Reading a Designed Interface on a DUF2478 Domain Protein, One Mutant at a Time

The starting design is an 87-residue minibinder that lays two of its helices, helix 2 and helix 4, against the target, a DUF2478 domain-containing protein from Rhodocyclales. Nothing here was measured at the bench: every structure and every outcome is computed.

Target sequence: MTAQTIAALVYDLETNPTPVLVEVAARLRARGVPLVGALQHDLGPKETCGMELEVLPSGTRLPMSQDLGPGSNACRLDPAAMAEASALVSQAIDAGAELALFNKFGAQEVAGEGLRDEMVAAVMAGIPMLTTVAERFVGEWTEFTGGETTLLACTVEDAIAWWDRLER
Starting design: MSYTREEVLELIERQERANEDAAPLVKGIIEELKRVVEELPESSDELFDEAGEFLERNRGGLPSQEAVRELRELGEIIIRAVRRARR

Backbone model:
């Protein structure tokens, strides 16, 4: 029986998944695992959107901005930056990797936008993938994957254990 | 057996119809396969043959539980084709 190669770290409102996935990437990169995909990084205090998206493996950084006006707490790439992220991730998938990391399956991906098409491309290429999913979106994630997924606690330890089972 | 681009696309469209109610990931993979095949050069005869043979074996559709795994096999064939065409 082959372990499932599509996994999500499930997080609640009390948990920030961003540093978990960044640490997972750092550990796997240190072990020589070729990575593709996109990671979100927090750059500091957030009076404005202080986040950026890193595209792997190149390390290209794309700034995120608030685009919903006053009172908005959403950060996203503008359309040109999103098109650039999509192109870079697609090229990296075509070049090959051992693991695809996607920062999250969230509201944009539920709506069929964001990096959802790149998740599909990674699966088609036979590359295992790991993302994060807010608890409120687990149903949509399960529907998206047809239940062919492994749900993990949002910890570095559970993500690494999952990867270790795939290597074996 | 020899397959043309058009014949491969027809077989992919049968998979689309057979998987109309499948998970969005499965439908997404089928759409991506169609897009990639549409973009292959006409000189990709061996690759059309490989894709066509796989699709013909699965003409009746893929079981939903196995669809992701089976479509990944086809995707690997097609991705090898894309990489060869870009050389």
């Amino acid at each position: 029986m082959t372990a499932q190669t599509i996994a999500a770290l499930v997080y609640d409102l009390e948990t920030n998944p961003t540093p978990v996935l960044v640490e997972v990437a750092a550990r796997l990169r240190a072990r020589g695992v070729p990575l593709v995909g996109a990671l979100q990084h927090d750059l500091g205090p957030k009076e404005t959107c202080g986040m950026e998206l890193e595209v792997l493996p190149s390390g290209t950084r794309l700034p995120m901005s608030q685009d919903l006006g006053p009172g908005s707490n959403a950060c996203r790439l503008d359309p040109a930056a999103m098109a650039e992220a999509s192109a870079l991730v697609s090229q990296a998938i075509d070049a090959g990797a051992e693991l695809a990391l996607f920062n999250k399956f969230g509201a944009q991906e539920v709506a069929g936008e964001g990096l959802r098409d790149e998740m599909v491309a990674a699966v088609m290429a036979g590359i295992p993938m790991l993302t994060t999913v807010a608890e409120r979106f687990v149903g949509e994630w399960t529907e998206f994957t047809g239940g062919e997924t492994t749900l993990l606690a949002c910890t570095v330890e559970d993500a690494i254990a999952w990867w270790d089972r795939l290597e074996r | 057996m020899s397959y043309t681009r058009e014949e491969v696309l027809e077989l992919i469209e049968r998979q689309e119809r057979a998987n109309e109610d499948a998970a969005p990931l499965v439908k997404g993979i089928i759409e991506e396969l169609k897009r990639v095949v549409e973009e292959l050069p006409e000189s990709s005869d061996e690759l059309f043959d490989e894709a066509g043979e796989f699709l013909e074996r699965n003409r009746g559709g893929l079981p939903s539980q196995e669809a992701v795994r089976e479509l990944r096999e086809l995707g690997e064939i097609i991705i090898r084709a894309v990489r060869r065409a870009r050389r």

On the binder's helix 2, L25 nestles among the target's V120, V123, F144 and T145, and its backbone hydrogen-bonds to the backbone of F144. P24 rests on F144, while I29, E32 and L33 lean on M124. On helix 4, R72 hydrogen-bonds to the target's T5, I79 covers A125, R83 hydrogen-bonds to the backbone of D94, and R86 forms a salt bridge with D94. The target thus offers a greasy patch around M124 with an acidic residue, D94, at one side. Each mutant below is compared with the incumbent, the best design so far. At the outset that is the starting design.

1. Q: If you have time, could you check for me whether V36F/E76D gives the target a stronger partner than the incumbent?
A: No, a weaker one is predicted, and the incumbent stays. V36, on helix 2, only grazes the target's M124, and F36 does no more. On helix 4, E76 lightly touches M124, A125 and G126; the shorter D76 loses G126. The model also loses R72's bond to T5 and R86's salt bridge with D94. Those losses may explain the drop, but the two substitutions can't be separated.

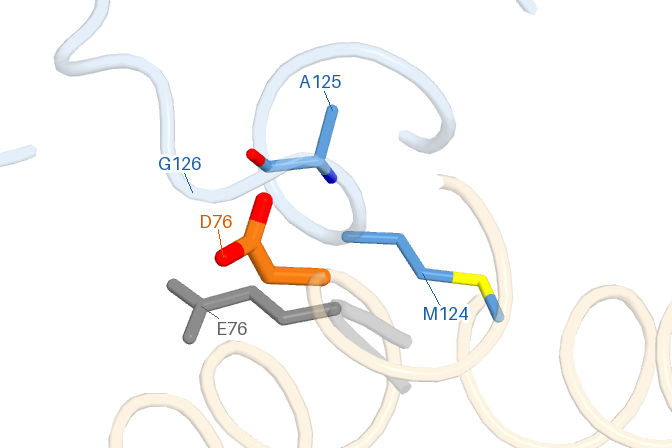
Close-up of the E76D substitution near the target's M124, A125 and G126, with the old side chain gray, the new one orange and the target's residues blue. Here and below, any dashes link polar atoms that lie close in one sampled model; the text goes by what most predictions agree on, which may be fewer bonds.

2. Q: What's I29F/L33F likely to do to binding?
A: Likely diminish it, so the incumbent stays. Both residues sit on helix 2 against the target's M124. F29 reaches further, adding V120 and V123, while F33 keeps to M124. Yet L25 and R72 both lose their packing on V123. One inference is that the bulkier rings crowd their neighbors, so that extra contact at one position costs contact at others.

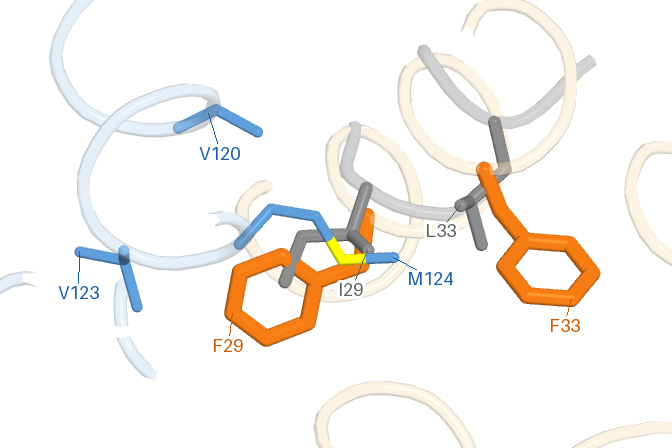
Close-up of the I29F and L33F substitutions beside the target's V120, V123 and M124.

3. Q: Is it true that P24M/Q65H would leave binding to the target unaffected?
A: No, predicted binding would drop sharply, and the incumbent stays. In the incumbent, P24 on helix 2 packs against the target's F144, and Q65 on helix 4 brushes E148. For the mutant, the model finds no placement it can trust, so there are no new contacts to interpret. The contacts don't say which substitution is to blame, or why.

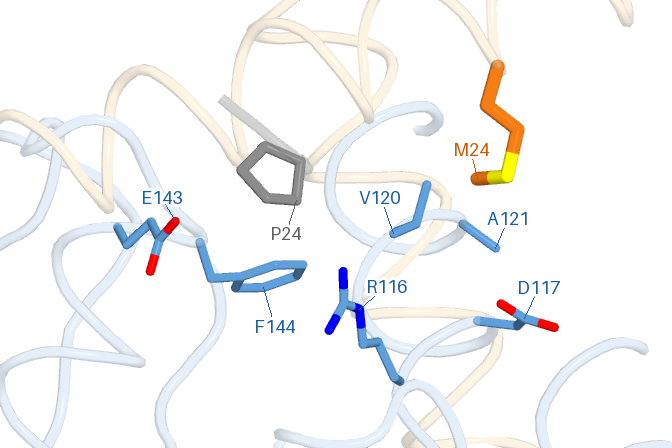
Close-up of the P24M substitution, laid onto the earlier design's pose, near the target's R116, D117, V120, A121, E143 and F144.

4. Q: Does L25F/G28L confer improved recognition of the target?
A: No, predicted recognition worsens greatly; the incumbent stays. L25 is the helix 2 residue set among the target's V120, V123, F144 and T145, and G28, one turn along, lightly touches V120. Both replacements are larger, and the predicted docking falls apart. Since phenylalanine is as greasy as leucine, added bulk is the likelier problem, though either substitution could supply it.

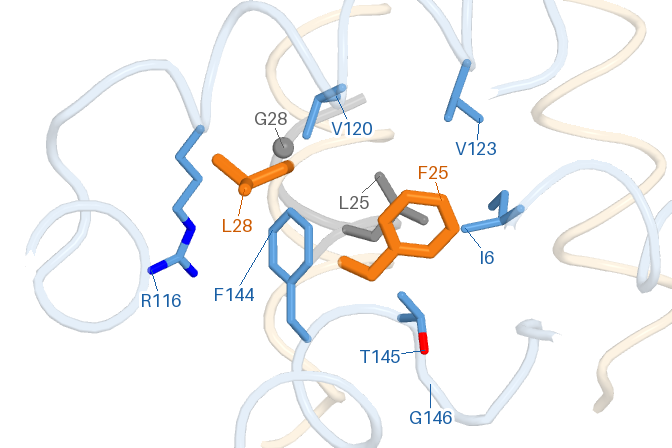
Close-up of the L25F and G28L substitutions near the target's I6, R116, V120, V123, F144, T145 and G146.

5. Q: How does the I29T/V68Y mutant stack up against the incumbent on binding?
A: Far behind it, by prediction, and the incumbent stays. I29 packs on the target's M124 from helix 2; V68, on helix 4, just reaches V123. Threonine is more polar than isoleucine and tyrosine is much larger than valine, so either could disturb a greasy contact. With no dependable pose for the mutant, the two can't be told apart.

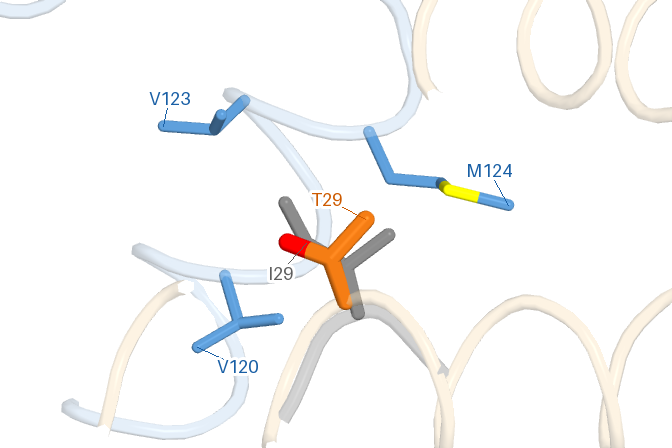
Close-up of the I29T substitution beside the target's V120, V123 and M124.

6. Q: How does L25Y/L33V change affinity for the target?
A: Probably lowers it, and by a lot; the incumbent stays. Two helix 2 leucines change at once: L25, in its cluster of V120, V123, F144 and T145, and L33, on M124. Y25 is larger and carries a hydroxyl, while V33 is shorter than leucine. The model can't place the mutant reliably, and a poorer fit at either position might be the cause.

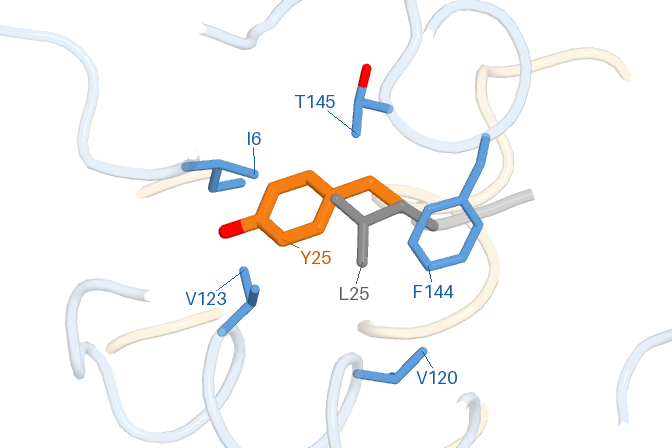
Close-up of the L25Y substitution, laid onto the earlier design's pose, near the target's I6, V120, V123, F144 and T145.

7. Q: If you have time, could you check for me whether L25E/E32S gives the target a stronger partner than the incumbent?
A: No, a much weaker one is predicted, and the incumbent stays. E25 would put a negative charge where L25 meets the target's V120, V123 and F144, a setting that plausibly penalizes charge. S32 also shortens a side chain that lies along M124. The predicted interface is lost, and the share owed to each substitution is unknown.

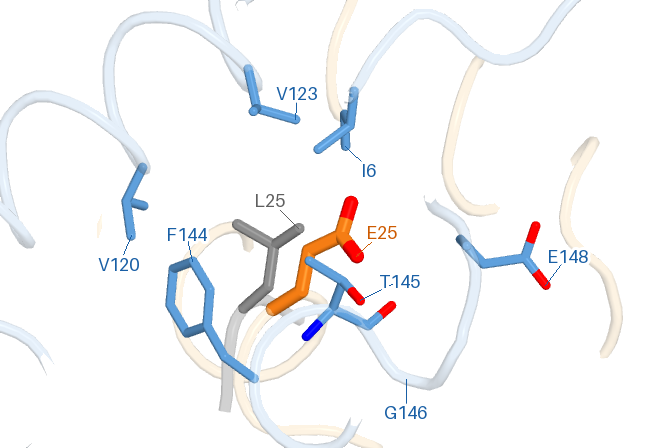
Close-up of the L25E substitution, laid onto the earlier design's pose, near the target's I6, V120, V123, F144, T145, G146 and E148.

8. Q: What's R72V/I79N likely to do to binding?
A: Likely nothing much, so the incumbent stays. Both positions are on helix 4. V72 keeps the packing on the target's V123 but gives up R72's bond to T5 and its contact with G126. N79 only skims A125, which I79 covered, and R83's bond to the backbone of D94 disappears too. The contacts don't explain why so many losses leave the prediction level.

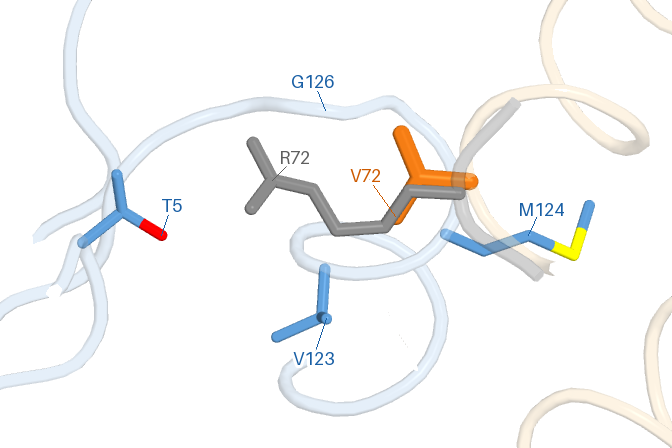
Close-up of the R72V substitution near the target's T5, V123, M124 and G126.

9. Q: Is it true that I29L/P63L would leave binding to the target unaffected?
A: No, predicted binding would rise, and this mutant becomes the incumbent, carrying both substitutions forward. L29, on helix 2, stays on the target's M124 and adds V123; it is as greasy as isoleucine but differently branched, which may suit this patch. P63 lies in a loop with no steady target contact before or after. Elsewhere, E32 gains A121, Q65 bonds to E148, and E76's backbone bonds to the backbone of M124. How much P63L contributes is unclear.

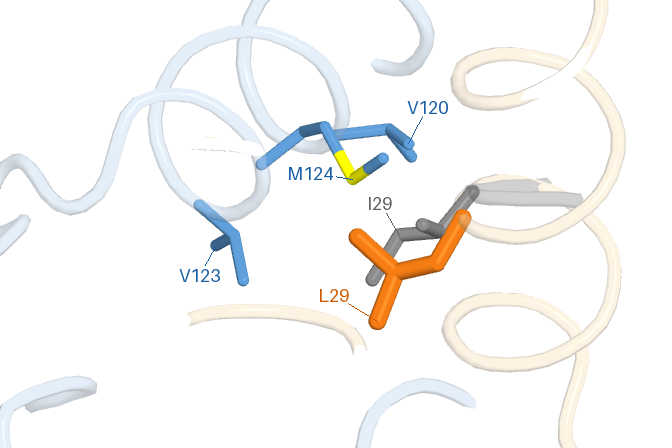
Close-up of the I29L substitution beside the target's V120, V123 and M124.

10. Q: Does L25H/L71F confer improved recognition of the target?
A: No, predicted recognition worsens greatly, and the incumbent stays. H25 would replace leucine with a polar ring among V120, V123, F144 and T145, which is a plausible mismatch. L71, on helix 4, packs on the target's M124 in the incumbent, and F71 is bulkier there. No trustworthy pose remains, so the blame can't be divided.

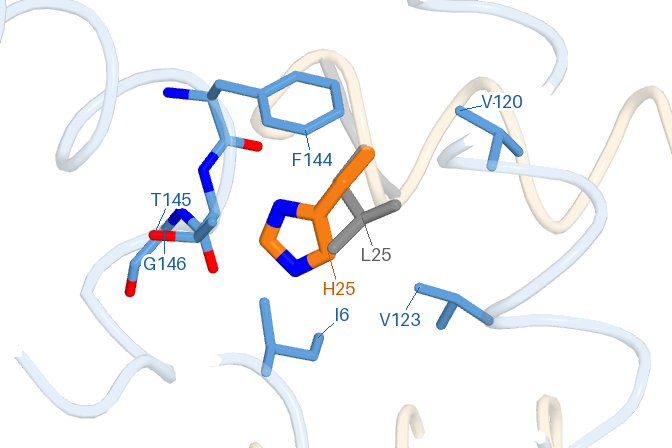
Close-up of the L25H substitution, laid onto the earlier design's pose, near the target's I6, V120, V123, F144, T145 and G146.

11. Q: How does the E32Y/L71T mutant stack up against the incumbent on binding?
A: Far behind it, by prediction; the incumbent stays. E32 on helix 2 lies against the target's A121 and M124, and L71 on helix 4 also meets M124. Y32 brings a large ring, while T71 is smaller and more polar than leucine. Both changes fall around M124, and the model no longer docks the binder with any certainty. Neither can be singled out.

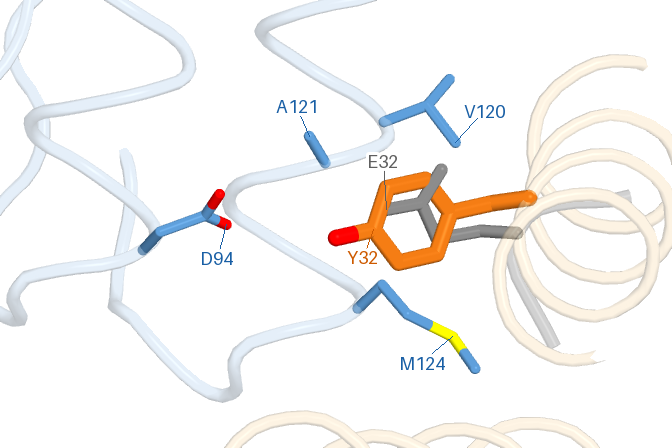
Close-up of the E32Y substitution near the target's D94, V120, A121 and M124.

12. Q: How does L33S/R72Y change affinity for the target?
A: Probably lowers it, and severely, so the incumbent stays. S33 trades a greasy side chain facing the target's M124 for a small polar one, a likely loss. Y72 replaces the arginine that bonds to T5 and packs on V123. The predicted pose dissolves, and the pairing hides which change matters more.

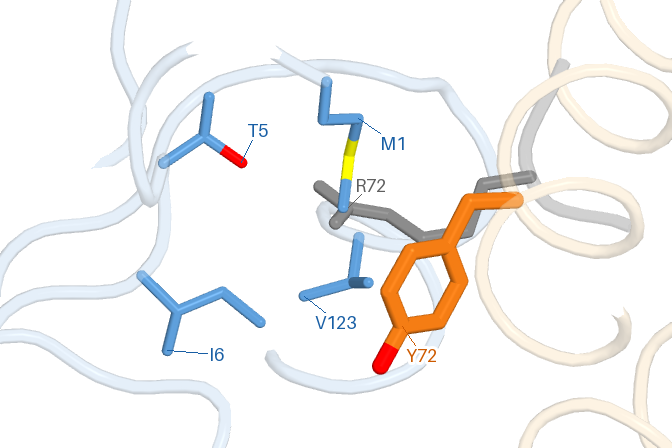
Close-up of the R72Y substitution near the target's M1, T5, I6 and V123.

13. Q: If you have time, could you check for me whether Q65R/I77E gives the target a stronger partner than the incumbent?
A: Yes, a stronger partner is predicted, and this mutant is the new incumbent, with both substitutions kept. At the start of helix 4, R65 still packs on the target's E148, though Q65's hydrogen bond is no longer seen. Arginine's positive charge near a glutamate is a reasonable explanation. I77, also on helix 4, has no steady target contact, nor does E77, so its part is unknown.

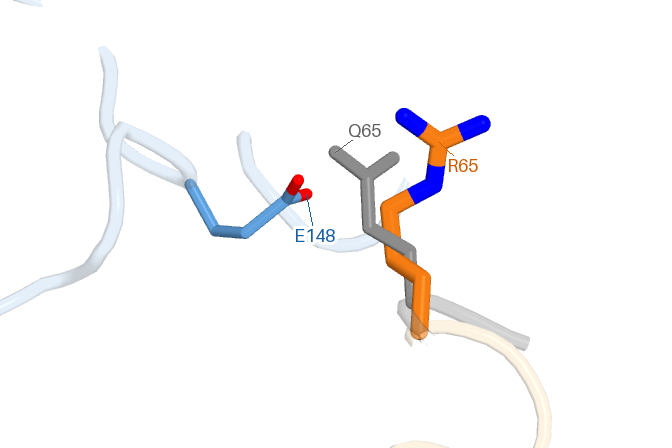
Close-up of the Q65R substitution beside the target's E148.

14. Q: What's R65I/E76R likely to do to binding?
A: Likely diminish it, so the incumbent stays. I65 still packs on the target's E148 but can't offer a positive charge. R76 stays on A125, but the backbone bond between position 76 and M124 is gone. R72 gains a bond to the backbone of V123, evidently not enough to compensate. Either substitution could account for the predicted loss.

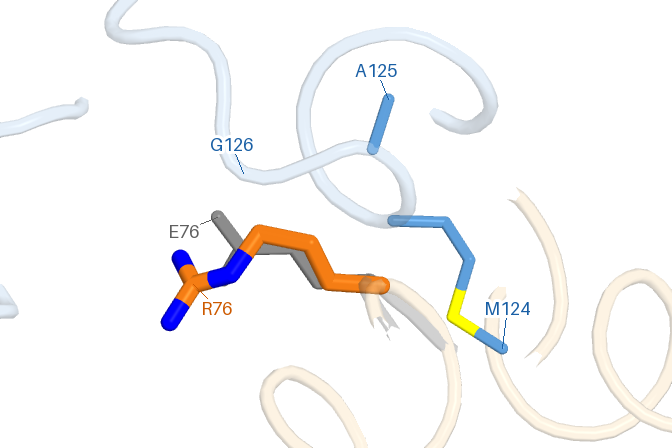
Close-up of the E76R substitution near the target's M124, A125 and G126.

15. Q: Is it true that E32F/G75K would leave binding to the target unaffected?
A: No, predicted binding would drop sharply, and the incumbent stays. F32 replaces the glutamate that lies on the target's A121 and M124. On helix 4, K75 puts a long side chain where G75 sits close to M124, so crowding is a fair guess. The model offers no credible pose to test it, or to separate the two.

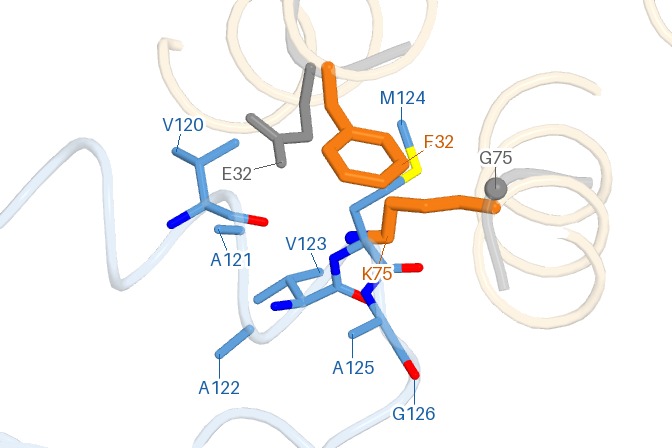
Close-up of the E32F and G75K substitutions, laid onto the earlier design's pose, near the target's V120, A121, A122, V123, M124, A125 and G126.

16. Q: Does L29F/R83L confer improved recognition of the target?
A: No, predicted recognition worsens greatly; the incumbent stays. L29 packs on the target's V120, V123 and M124, and F29 is a bulkier fit for the same patch. On helix 4, L83 can't make the side-chain bond that R83 makes to the backbone of D94. The predicted pose is lost, and both substitutions remain suspects.

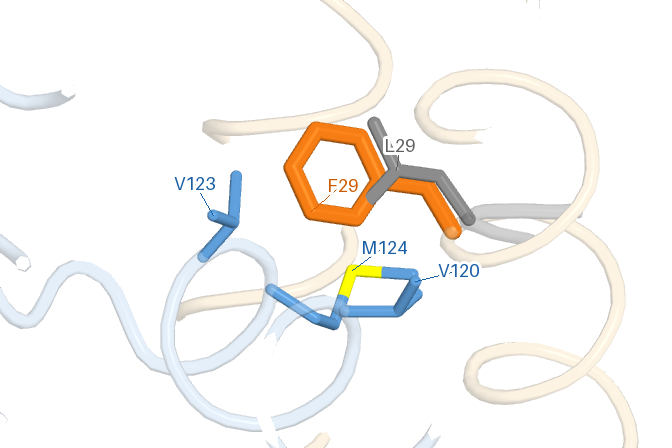
Close-up of the L29F substitution, laid onto the earlier design's pose, beside the target's V120, V123 and M124.

17. Q: How does the E20P/I79V mutant stack up against the incumbent on binding?
A: Ahead of it, by prediction, and it takes over as the incumbent with both substitutions. V79, on helix 4, keeps the packing on the target's M124 and A125 with a slightly smaller greasy side chain. E20 sits in a loop without steady target contact, and P20 is no different. The contacts barely change, so they don't explain the gain.

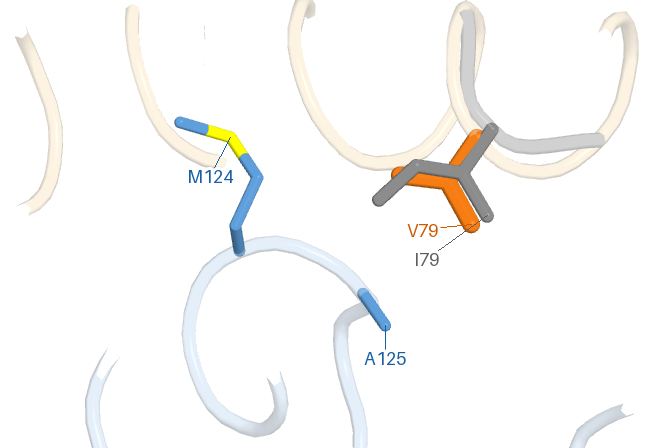
Close-up of the I79V substitution beside the target's M124 and A125.

The last mutant is the overall best, predicted to be far better than the starting design. It carries E20P, I29L, P63L, Q65R, I77E and I79V. Its modelled interface now includes salt bridges from R65 to the target's E148 and from R35 to D94.

Final design: MSYTREEVLELIERQERANPDAAPLVKGLIEELKRVVEELPESSDELFDEAGEFLERNRGGLLSREAVRELRELGEEIVRAVRRARR

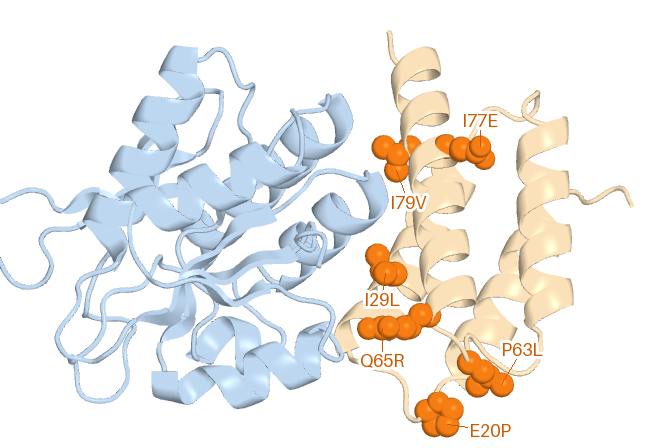
The whole final complex, with the target pale blue, the binder pale orange and the side chains that differ from the start shown as orange spheres.

What does this target want from a binder? The predictions favor a greasy helix 2 set against V120, V123, M124 and F144. Keep leucine at 25: phenylalanine, tyrosine, glutamate and histidine all come out far worse, though always alongside a second substitution. Position 29 favors leucine, with isoleucine workable and phenylalanine or threonine best avoided. Leucine also looks safest at 33 and 71, proline at 24 and glutamate at 32, again judged only from paired changes. On helix 4, a compact greasy residue suits 79, although asparagine there, paired with R72V, is predicted to be neutral. Arginine at 65 suits the acidic E148, and R83 and R86 face D94. R72 is less clear, since valine is tolerated in one pair and tyrosine fails in another. Avoid crowding G28 and G75, and treat each of these lessons as a prediction still to be tested.